Antibody changes against the Grk7a RGS domain

The target is the RGS domain of rhodopsin kinase grk7a from Danio rerio: FESLCEKQPIGKKLFRQYLSQGGPECTTAAEFLDDLNEWELSESAARDKARTNIINKFCKEGSKSSLTFLTGDVATKCKAVSDKDFEEVMGQVKTATKEFLKGKPFTEYQASPFFDKFL

The starting antibody Fv, numbered sequentially along each chain, is: VH: QVQLVQSGAEVKKPGSSVKVSCKASGGNFELSDISWVRQAPGQGLEYLGYIFPLIDTTNYNEKFKGRVTITADKSTSTAYMELSSLRSEDTAVYYCAREEVPLSYEQESTFVWGQGTMVTVSS VL: DVVMTQSPLSLPVTLGQPASISCRSSQSLLKRNGYNYLNWFQQRPGQSPRRLIYKASNRDSGVPDRFSGSGSGTDFTLKISRVEAEDVGVYYCMQTAKVPHTFGQGTKLEIK

A model of the two together, with the target as the first chain:
Amino acid sequence: FESLCEKQPIGKKLFRQYLSQGGPECTTAAEFLDDLNEWELSESAARDKARTNIINKFCKEGSKSSLTFLTGDVATKCKAVSDKDFEEVMGQVKTATKEFLKGKPFTEYQASPFFDKFL
Amino acid sequence: QVQLVQSGAEVKKPGSSVKVSCKASGGNFELSDISWVRQAPGQGLEYLGYIFPLIDTTNYNEKFKGRVTITADKSTSTAYMELSSLRSEDTAVYYCAREEVPLSYEQESTFVWGQGTMVTVSS
Amino acid sequence: DVVMTQSPLSLPVTLGQPASISCRSSQSLLKRNGYNYLNWFQQRPGQSPRRLIYKASNRDSGVPDRFSGSGSGTDFTLKISRVEAEDVGVYYCMQTAKVPHTFGQGTKLEIK
Repeated sequence: FESLCEKQPIGKKLFRQYLSQGGPECTTAAEFLDDLNEWELSESAARDKARTNIINKFCKEGSKSSLTFLTGDVATKCKAVSDKDFEEVMGQVKTATKEFLKGKPFTEYQASPFFDKFL
Repeated sequence: QVQLVQSGAEVKKPGSSVKVSCKASGGNFELSDISWVRQAPGQGLEYLGYIFPLIDTTNYNEKFKGRVTITADKSTSTAYMELSSLRSEDTAVYYCAREEVPLSYEQESTFVWGQGTMVTVSS
Repeated sequence: DVVMTQSPLSLPVTLGQPASISCRSSQSLLKRNGYNYLNWFQQRPGQSPRRLIYKASNRDSGVPDRFSGSGSGTDFTLKISRVEAEDVGVYYCMQTAKVPHTFGQGTKLEIK
């Protein structure tokens, strides 16, 4: 998963394109990972702005891009995230998001014509 | 609907190059295999190669290795085929063809041919 | 390269009668996903080719039901149940199981 979908540029591009045509959960998961990566690479005011955007887009109750695949403690922490604990909470949300994608989404992707383009 | 429109006929001298364009409309150009096929007068179809524009993956028939180059411009939804070191036996109609990659193997894919481009190589 | 061999290369047929075209490949076109990567194309005089059949047996959209494809592995058949005047042209099989993709030699269908 990590090598084929996240580390290799071609593999990542194919997988993101496959996910963009999936249901809302797959689309939201891909957007979250990409937005979080942008925050991880940002500095100063851009970093603060990216953090605020992520909280508003994915974490607020009733948001359009809610991370509906989150459950239990991680889901509770995401909803209650603050500027102070953002990095710690997003680390756990990132892990849960990758675990969601490793399941059925990745299994179906590997059986798809999109995966054959990688090989 | 999905259409492919190719550039006009060309007359070339031996040793020169030709570049044929194939403009796609409709569908998703980046998610399509764009293939090039030629047909010499009175003869059958011969596969040249393809490009998959999303990731710029190309594959060429080894018979044409080193003489054929296939490219794509995603911003204009246009594929190109360039054949160099032309010979009289390269006189043919050159077709582009498009097949959109489906989400699953059970899904029907769209397959469309361009109108063809006559390339005549004569001294 | 996968060699595709068509027979017959010339097929004169009486209007309204059936026609059958054979295509053999030098390697199996059946992949592990269970599909045979064999297409059939029709080229009417002076026109671009048109896909008739994909994955050995599936009719493309808008193709009349008098056309059918069958076969698996290395042996494939295109059948026309009742030949019509508009069916005149050259028929090609093409494999997409291996690169480079390859065509058969073509079968010229004519009305007697």

All structures and effects described here come from computation, not from experiment.

Problem: What follows from changing heavy-chain Pro102 to Ile, Leu103 to Tyr and Ser104 to Phe?

Solution: Predicted affinity decreases, so the starting design remains the baseline. Originally, heavy-chain Pro102 rests on target Pro113, and heavy-chain Leu103 on target Tyr18 and Gln21. The altered antibody cannot be placed reliably, leaving the cause unclear.

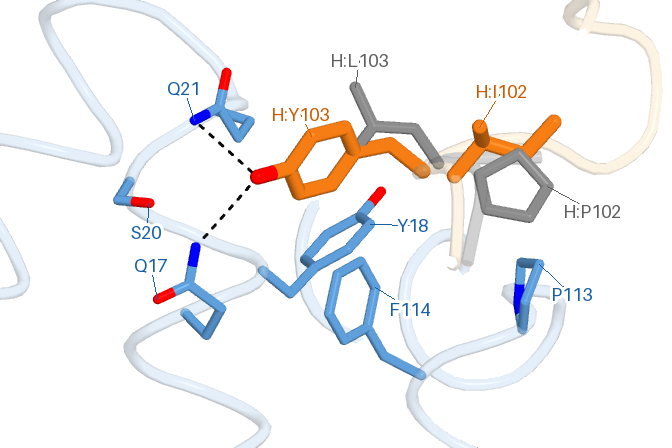
Heavy-chain Leu103 to Tyr and Pro102 to Ile, old side chains gray and new orange, with target Tyr18, Gln21 and Pro113 in blue. These views use one predicted model apiece and draw its polar contacts as dashes; the text goes by what most predictions agree on, which may be fewer bonds.

Problem: What about heavy-chain Leu31 to Tyr and Ser104 to Val?

Solution: This pair is expected to reduce affinity and is dropped. Heavy-chain Leu31 in CDR-H1 lies against target Gln17 and Phe114. Tyrosine may be too bulky there, but no dependable model shows this.

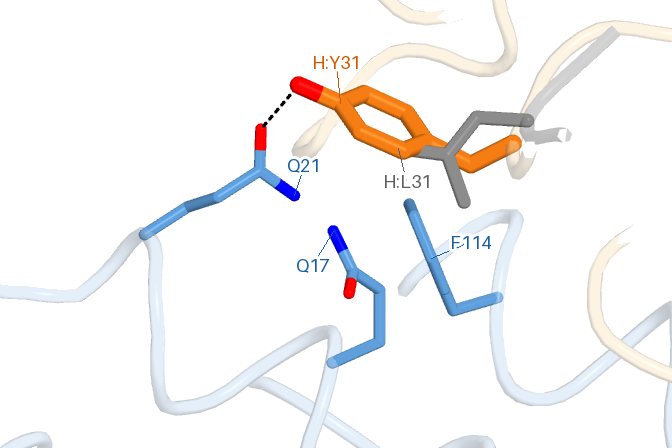
Heavy-chain Leu31 to Tyr, with target Gln17 and Phe114.

Problem: How do heavy-chain Tyr50 to Trp and Leu103 to Met fare?

Solution: Predicted affinity is about unchanged, and the baseline stays. Methionine, nonpolar like leucine, covers the same target Tyr18 and Gln21. Heavy-chain Tyr50 only grazes target Lys117, so little is lost when tryptophan makes no lasting contact.

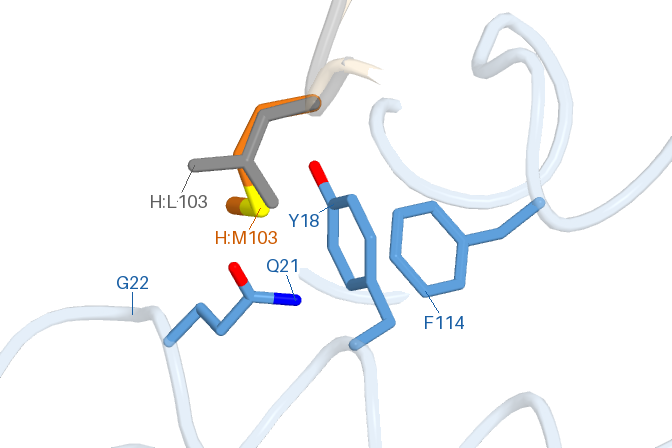
Heavy-chain Leu103 to Met, with target Tyr18 and Gln21.

Problem: What comes of heavy-chain Leu103 to Tyr, Tyr105 to His and Ser109 to Asn?

Solution: Predicted affinity increases, making this the baseline. In CDR-H3, Tyr103 retains leucine's contacts, reaches target Gly22 and hydrogen-bonds to target Tyr18. Heavy-chain His105 preserves tyrosine's contacts, while position 109 stays off the target. A ring that both packs and hydrogen-bonds at 103 plausibly helps, though no change is isolated.

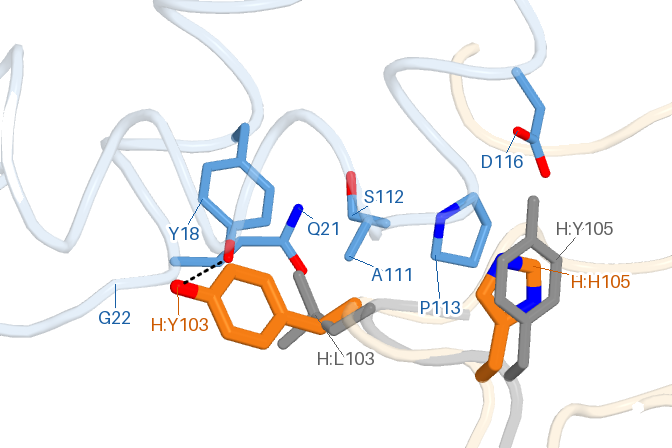
Heavy-chain Leu103 to Tyr and Tyr105 to His, with target Tyr18, Gln21 and Asp116.

Problem: What happens with heavy-chain Pro102 to Thr and His105 to Tyr?

Solution: Together they are expected to enhance affinity, and both are kept. The larger tyrosine adds target Ala111 to its contacts with target Ser112 and Pro113, and still hydrogen-bonds to target Asp116. Threonine only brushes target Pro113, where proline packs closely. Heavy-chain Tyr103 switches its hydrogen bond from target Tyr18 to Gln17, suggesting that the loop settles differently.

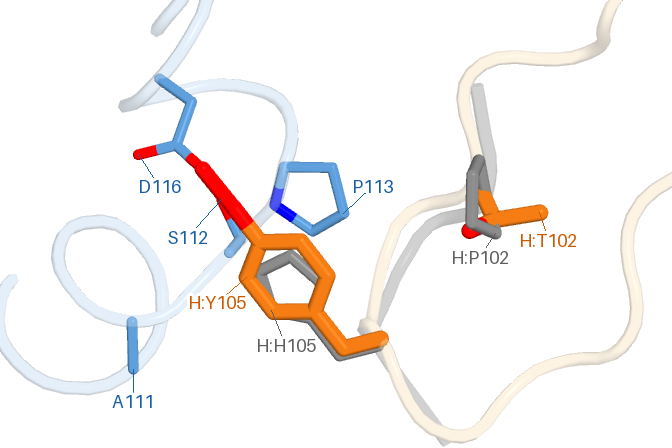
Heavy-chain His105 to Tyr and Pro102 to Thr, with target Ala111, Pro113 and Asp116.

Problem: How does a design with heavy-chain Val101 to Ile, Thr102 to Pro and Phe111 to Asp compare?

Solution: Predicted affinity decreases, and the baseline holds. Isoleucine keeps valine's contacts with target Pro113 and Phe114 but loses target Lys117, while proline returns to target Pro113. Neither residue at heavy-chain 111 engages the target, so any effect there is probably indirect.

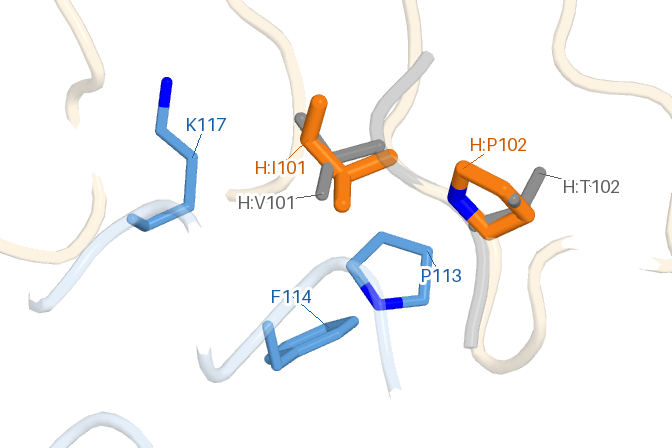
Heavy-chain Val101 to Ile and Thr102 to Pro, with target Pro113, Phe114 and Lys117.

Problem: What about heavy-chain Leu54 to Phe with light-chain His101 to Arg?

Solution: Expected affinity stays similar, so neither is kept. In CDR-H2, phenylalanine extends leucine's packing from target Gln17 to Lys13 and Leu14. Possibly offsetting this, arginine approaches positively charged target Lys117. Target Asp116 trades its bond with heavy-chain Tyr105 for light-chain partners.

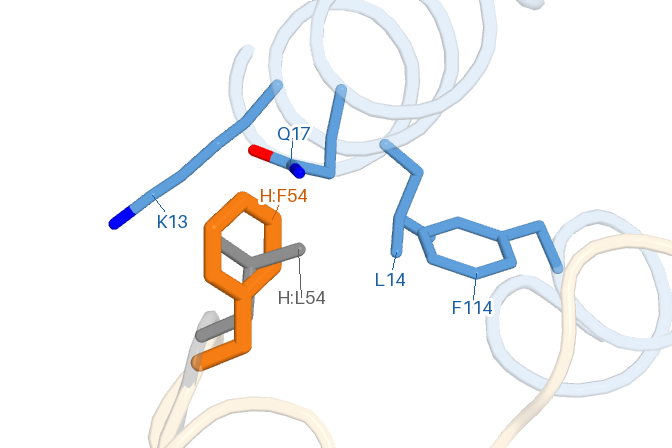
Heavy-chain Leu54 to Phe, with target Lys13, Leu14 and Gln17.

Problem: What follows from heavy-chain Leu31 to Thr, Leu54 to Val and Val101 to Ile?

Solution: The combination is expected to reduce affinity and is set aside. Heavy-chain positions 31 and 101 keep their partners, but 54 loses its backbone hydrogen bond to target Lys13. The shorter threonine and valine may also cover target Gln17 less well.

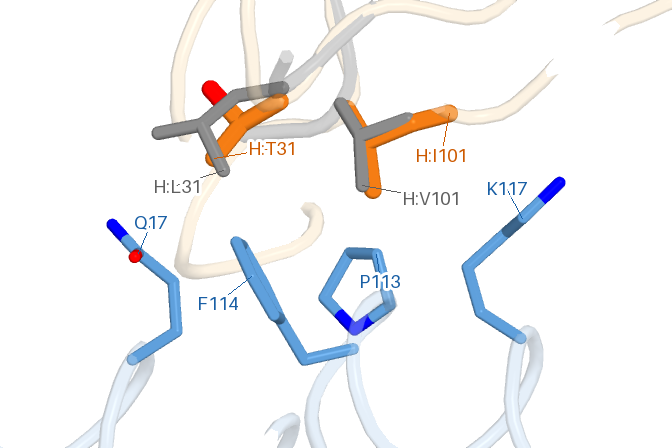
Heavy-chain Val101 to Ile and Leu31 to Thr, with target Gln17, Phe114 and Lys117.

Problem: How do heavy-chain Leu54 to Phe and Ser104 to Thr fare?

Solution: Predicted affinity hardly moves, and the baseline stands. Phenylalanine again spreads over target Lys13 and Leu14, but heavy-chain Ile55 loses target Lys13 and gains Lys117, perhaps an even trade. Threonine, like serine, merely skims target Pro113.

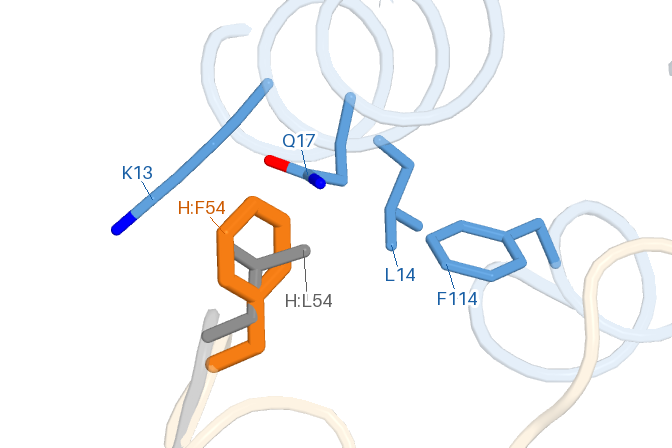
Heavy-chain Leu54 to Phe, with target Lys13, Leu14 and Gln17.

Problem: What about heavy-chain Leu54 to Phe, Thr57 to Lys and Ser104 to Thr?

Solution: Predicted affinity increases, and all three enter the baseline. Only heavy-chain Lys57 distinguishes this design from the previous one, so it earns the credit in this setting. Threonine there makes no stable contact, whereas the longer lysine hydrogen-bonds to the backbone of target Lys117.

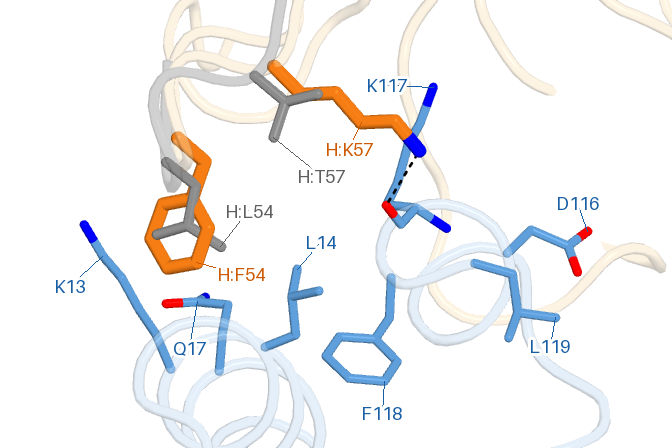
Heavy-chain Leu54 to Phe and Thr57 to Lys, with target Lys13, Leu14 and Lys117.

Problem: What comes of heavy-chain Lys57 to Trp and Val101 to Leu?

Solution: They are expected to reduce affinity and are discarded. Tryptophan lies against target Ile10, Lys117 and Phe118 but lacks the backbone hydrogen bond. Leucine gains target Pro113 and loses Lys117. Added nonpolar contact apparently does not make up for the losses.

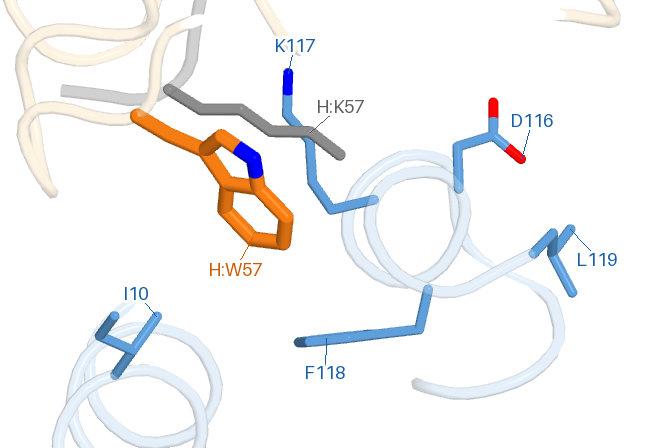
Heavy-chain Lys57 to Trp, with target Ile10, Lys117 and Phe118.

Problem: And heavy-chain Lys57 to Phe with Val101 to Phe?

Solution: Predicted affinity decreases, leaving the baseline intact. Heavy-chain Phe57 forfeits the hydrogen bond and finds no steady partner. Heavy-chain Phe101 meets target Pro113, Phe114 and Lys117, but heavy-chain Leu31 loses target Phe114, possibly through crowding.

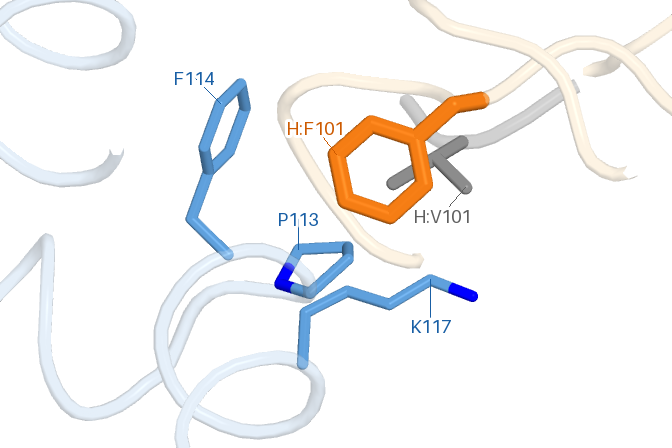
Heavy-chain Val101 to Phe, with target Pro113, Phe114 and Lys117.

Problem: What happens with heavy-chain Phe54 to Leu, Lys57 to Thr and Thr102 to Pro?

Solution: Predicted affinity decreases sharply, and none is kept. These reversions remove the hydrogen bonds to target Lys13 and Lys117, and heavy-chain Tyr103 loses its bond to target Gln17. Proline's renewed contact with target Pro113 seems poor compensation.

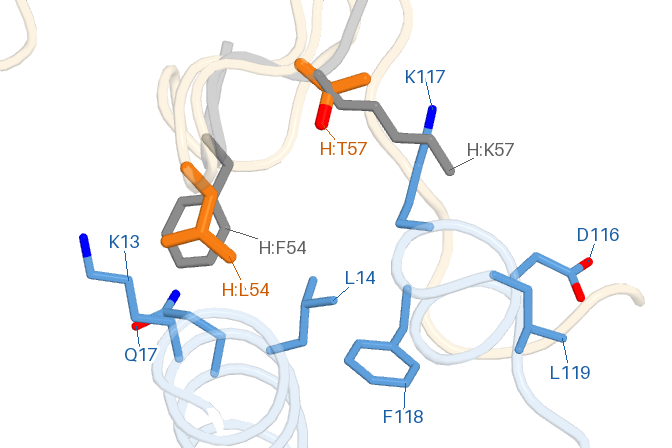
Heavy-chain Phe54 to Leu and Lys57 to Thr, with target Lys13, Gln17 and Lys117.

Problem: How do heavy-chain Lys57 to Glu and Tyr105 to Lys compare?

Solution: They are expected to reduce affinity greatly, so the baseline stays. Glutamate swaps the backbone hydrogen bond for a salt bridge with target Lys117. Heavy-chain Lys105 holds only target Ala111, giving up the tyrosine's contacts with target Ser112, Pro113 and Asp116. A new charge pair apparently cannot offset these losses.

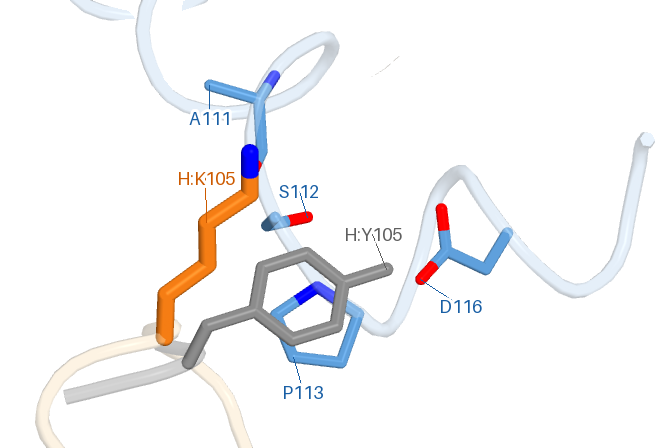
Heavy-chain Tyr105 to Lys, with target Ala111, Pro113 and Asp116.

Problem: What about heavy-chain Asn28 to Ser and Thr102 to Pro, with light-chain Asp60 to Ser?

Solution: Predicted affinity decreases, and the design is dropped. Both serine sites lack stable target contacts before and after. Proline presses on target Pro113, while heavy-chain Val101 loses target Lys117 and heavy-chain Tyr103 shifts its hydrogen bond from target Gln17 to Gly22. Proline's rigidity may reshape the loop unfavorably.

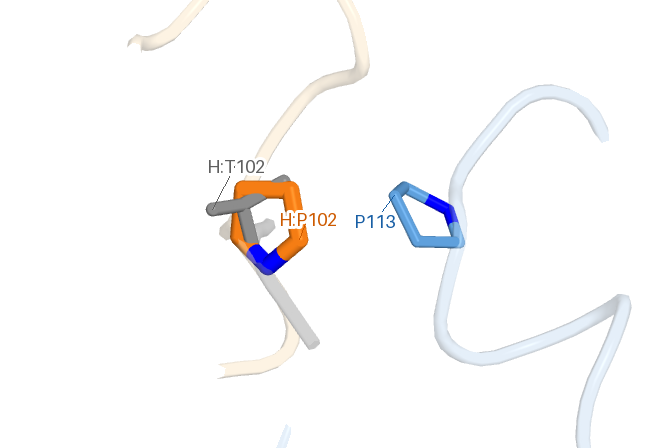
Heavy-chain Thr102 to Pro, with target Pro113.

Problem: What follows from light-chain Tyr37 to Trp and His101 to Arg?

Solution: The pair is expected to enhance affinity and joins the baseline. Neither ring at CDR-L1 position 37 steadily touches the target. In CDR-L3, arginine replaces a noncontacting histidine and brings like charge near target Lys117. Heavy-chain Tyr105 gains packing against target Asp116, but the contacts do not clearly explain the result.

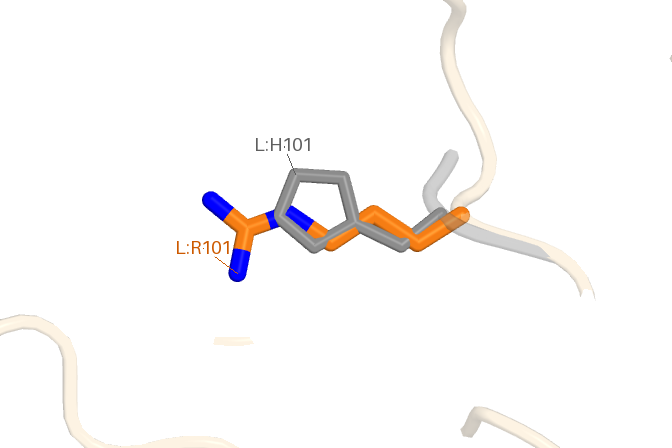
Light-chain His101 to Arg, with no target residue near enough to draw.

This last design is the best overall, with predicted affinity far above the start and a moderately confident interface model: VH: QVQLVQSGAEVKKPGSSVKVSCKASGGNFELSDISWVRQAPGQGLEYLGYIFPFIDKTNYNEKFKGRVTITADKSTSTAYMELSSLRSEDTAVYYCAREEVTYTYEQENTFVWGQGTMVTVSS VL: DVVMTQSPLSLPVTLGQPASISCRSSQSLLKRNGYNWLNWFQQRPGQSPRRLIYKASNRDSGVPDRFSGSGSGTDFTLKISRVEAEDVGVYYCMQTAKVPRTFGQGTKLEIK

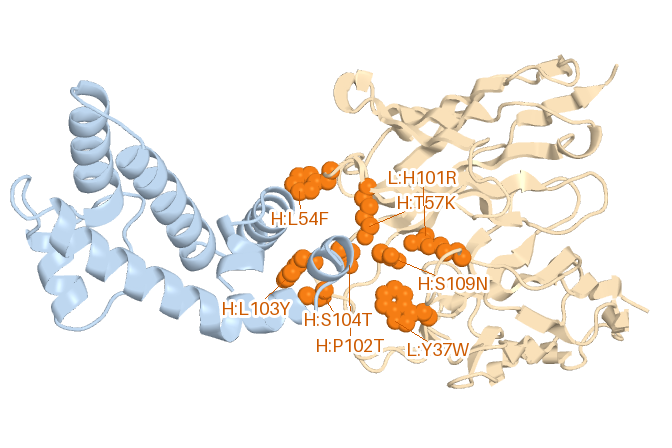
The final complex, target pale blue and antibody pale orange, with side chains that differ from the start as orange spheres.

The predictions favor an interface carried by the heavy chain. The best-isolated gain is heavy-chain Lys57, a long hydrogen-bond donor that reaches the backbone of target Lys117. Heavy-chain Asp33 pairs with that lysine's charge, while heavy-chain Phe52 and Val101 pack against it. Nonpolar heavy-chain residues at 31, 54 and 55 cover target Ile10, Leu14, Gln17 and Phe114, with leucine and phenylalanine comparable at 54. In CDR-H3, the favored combination has Thr102, Tyr103 against target Tyr18 and Gln21, and Tyr105 hydrogen-bonding to target Asp116. Light-chain Trp37 and Arg101 are favored as a pair.

The predictions argue against enlarging heavy-chain Val101, restoring its neighbor Pro102, replacing heavy-chain Leu31 or Lys57, and putting lysine at heavy-chain 105. Each of these warnings rests on designs with several simultaneous changes.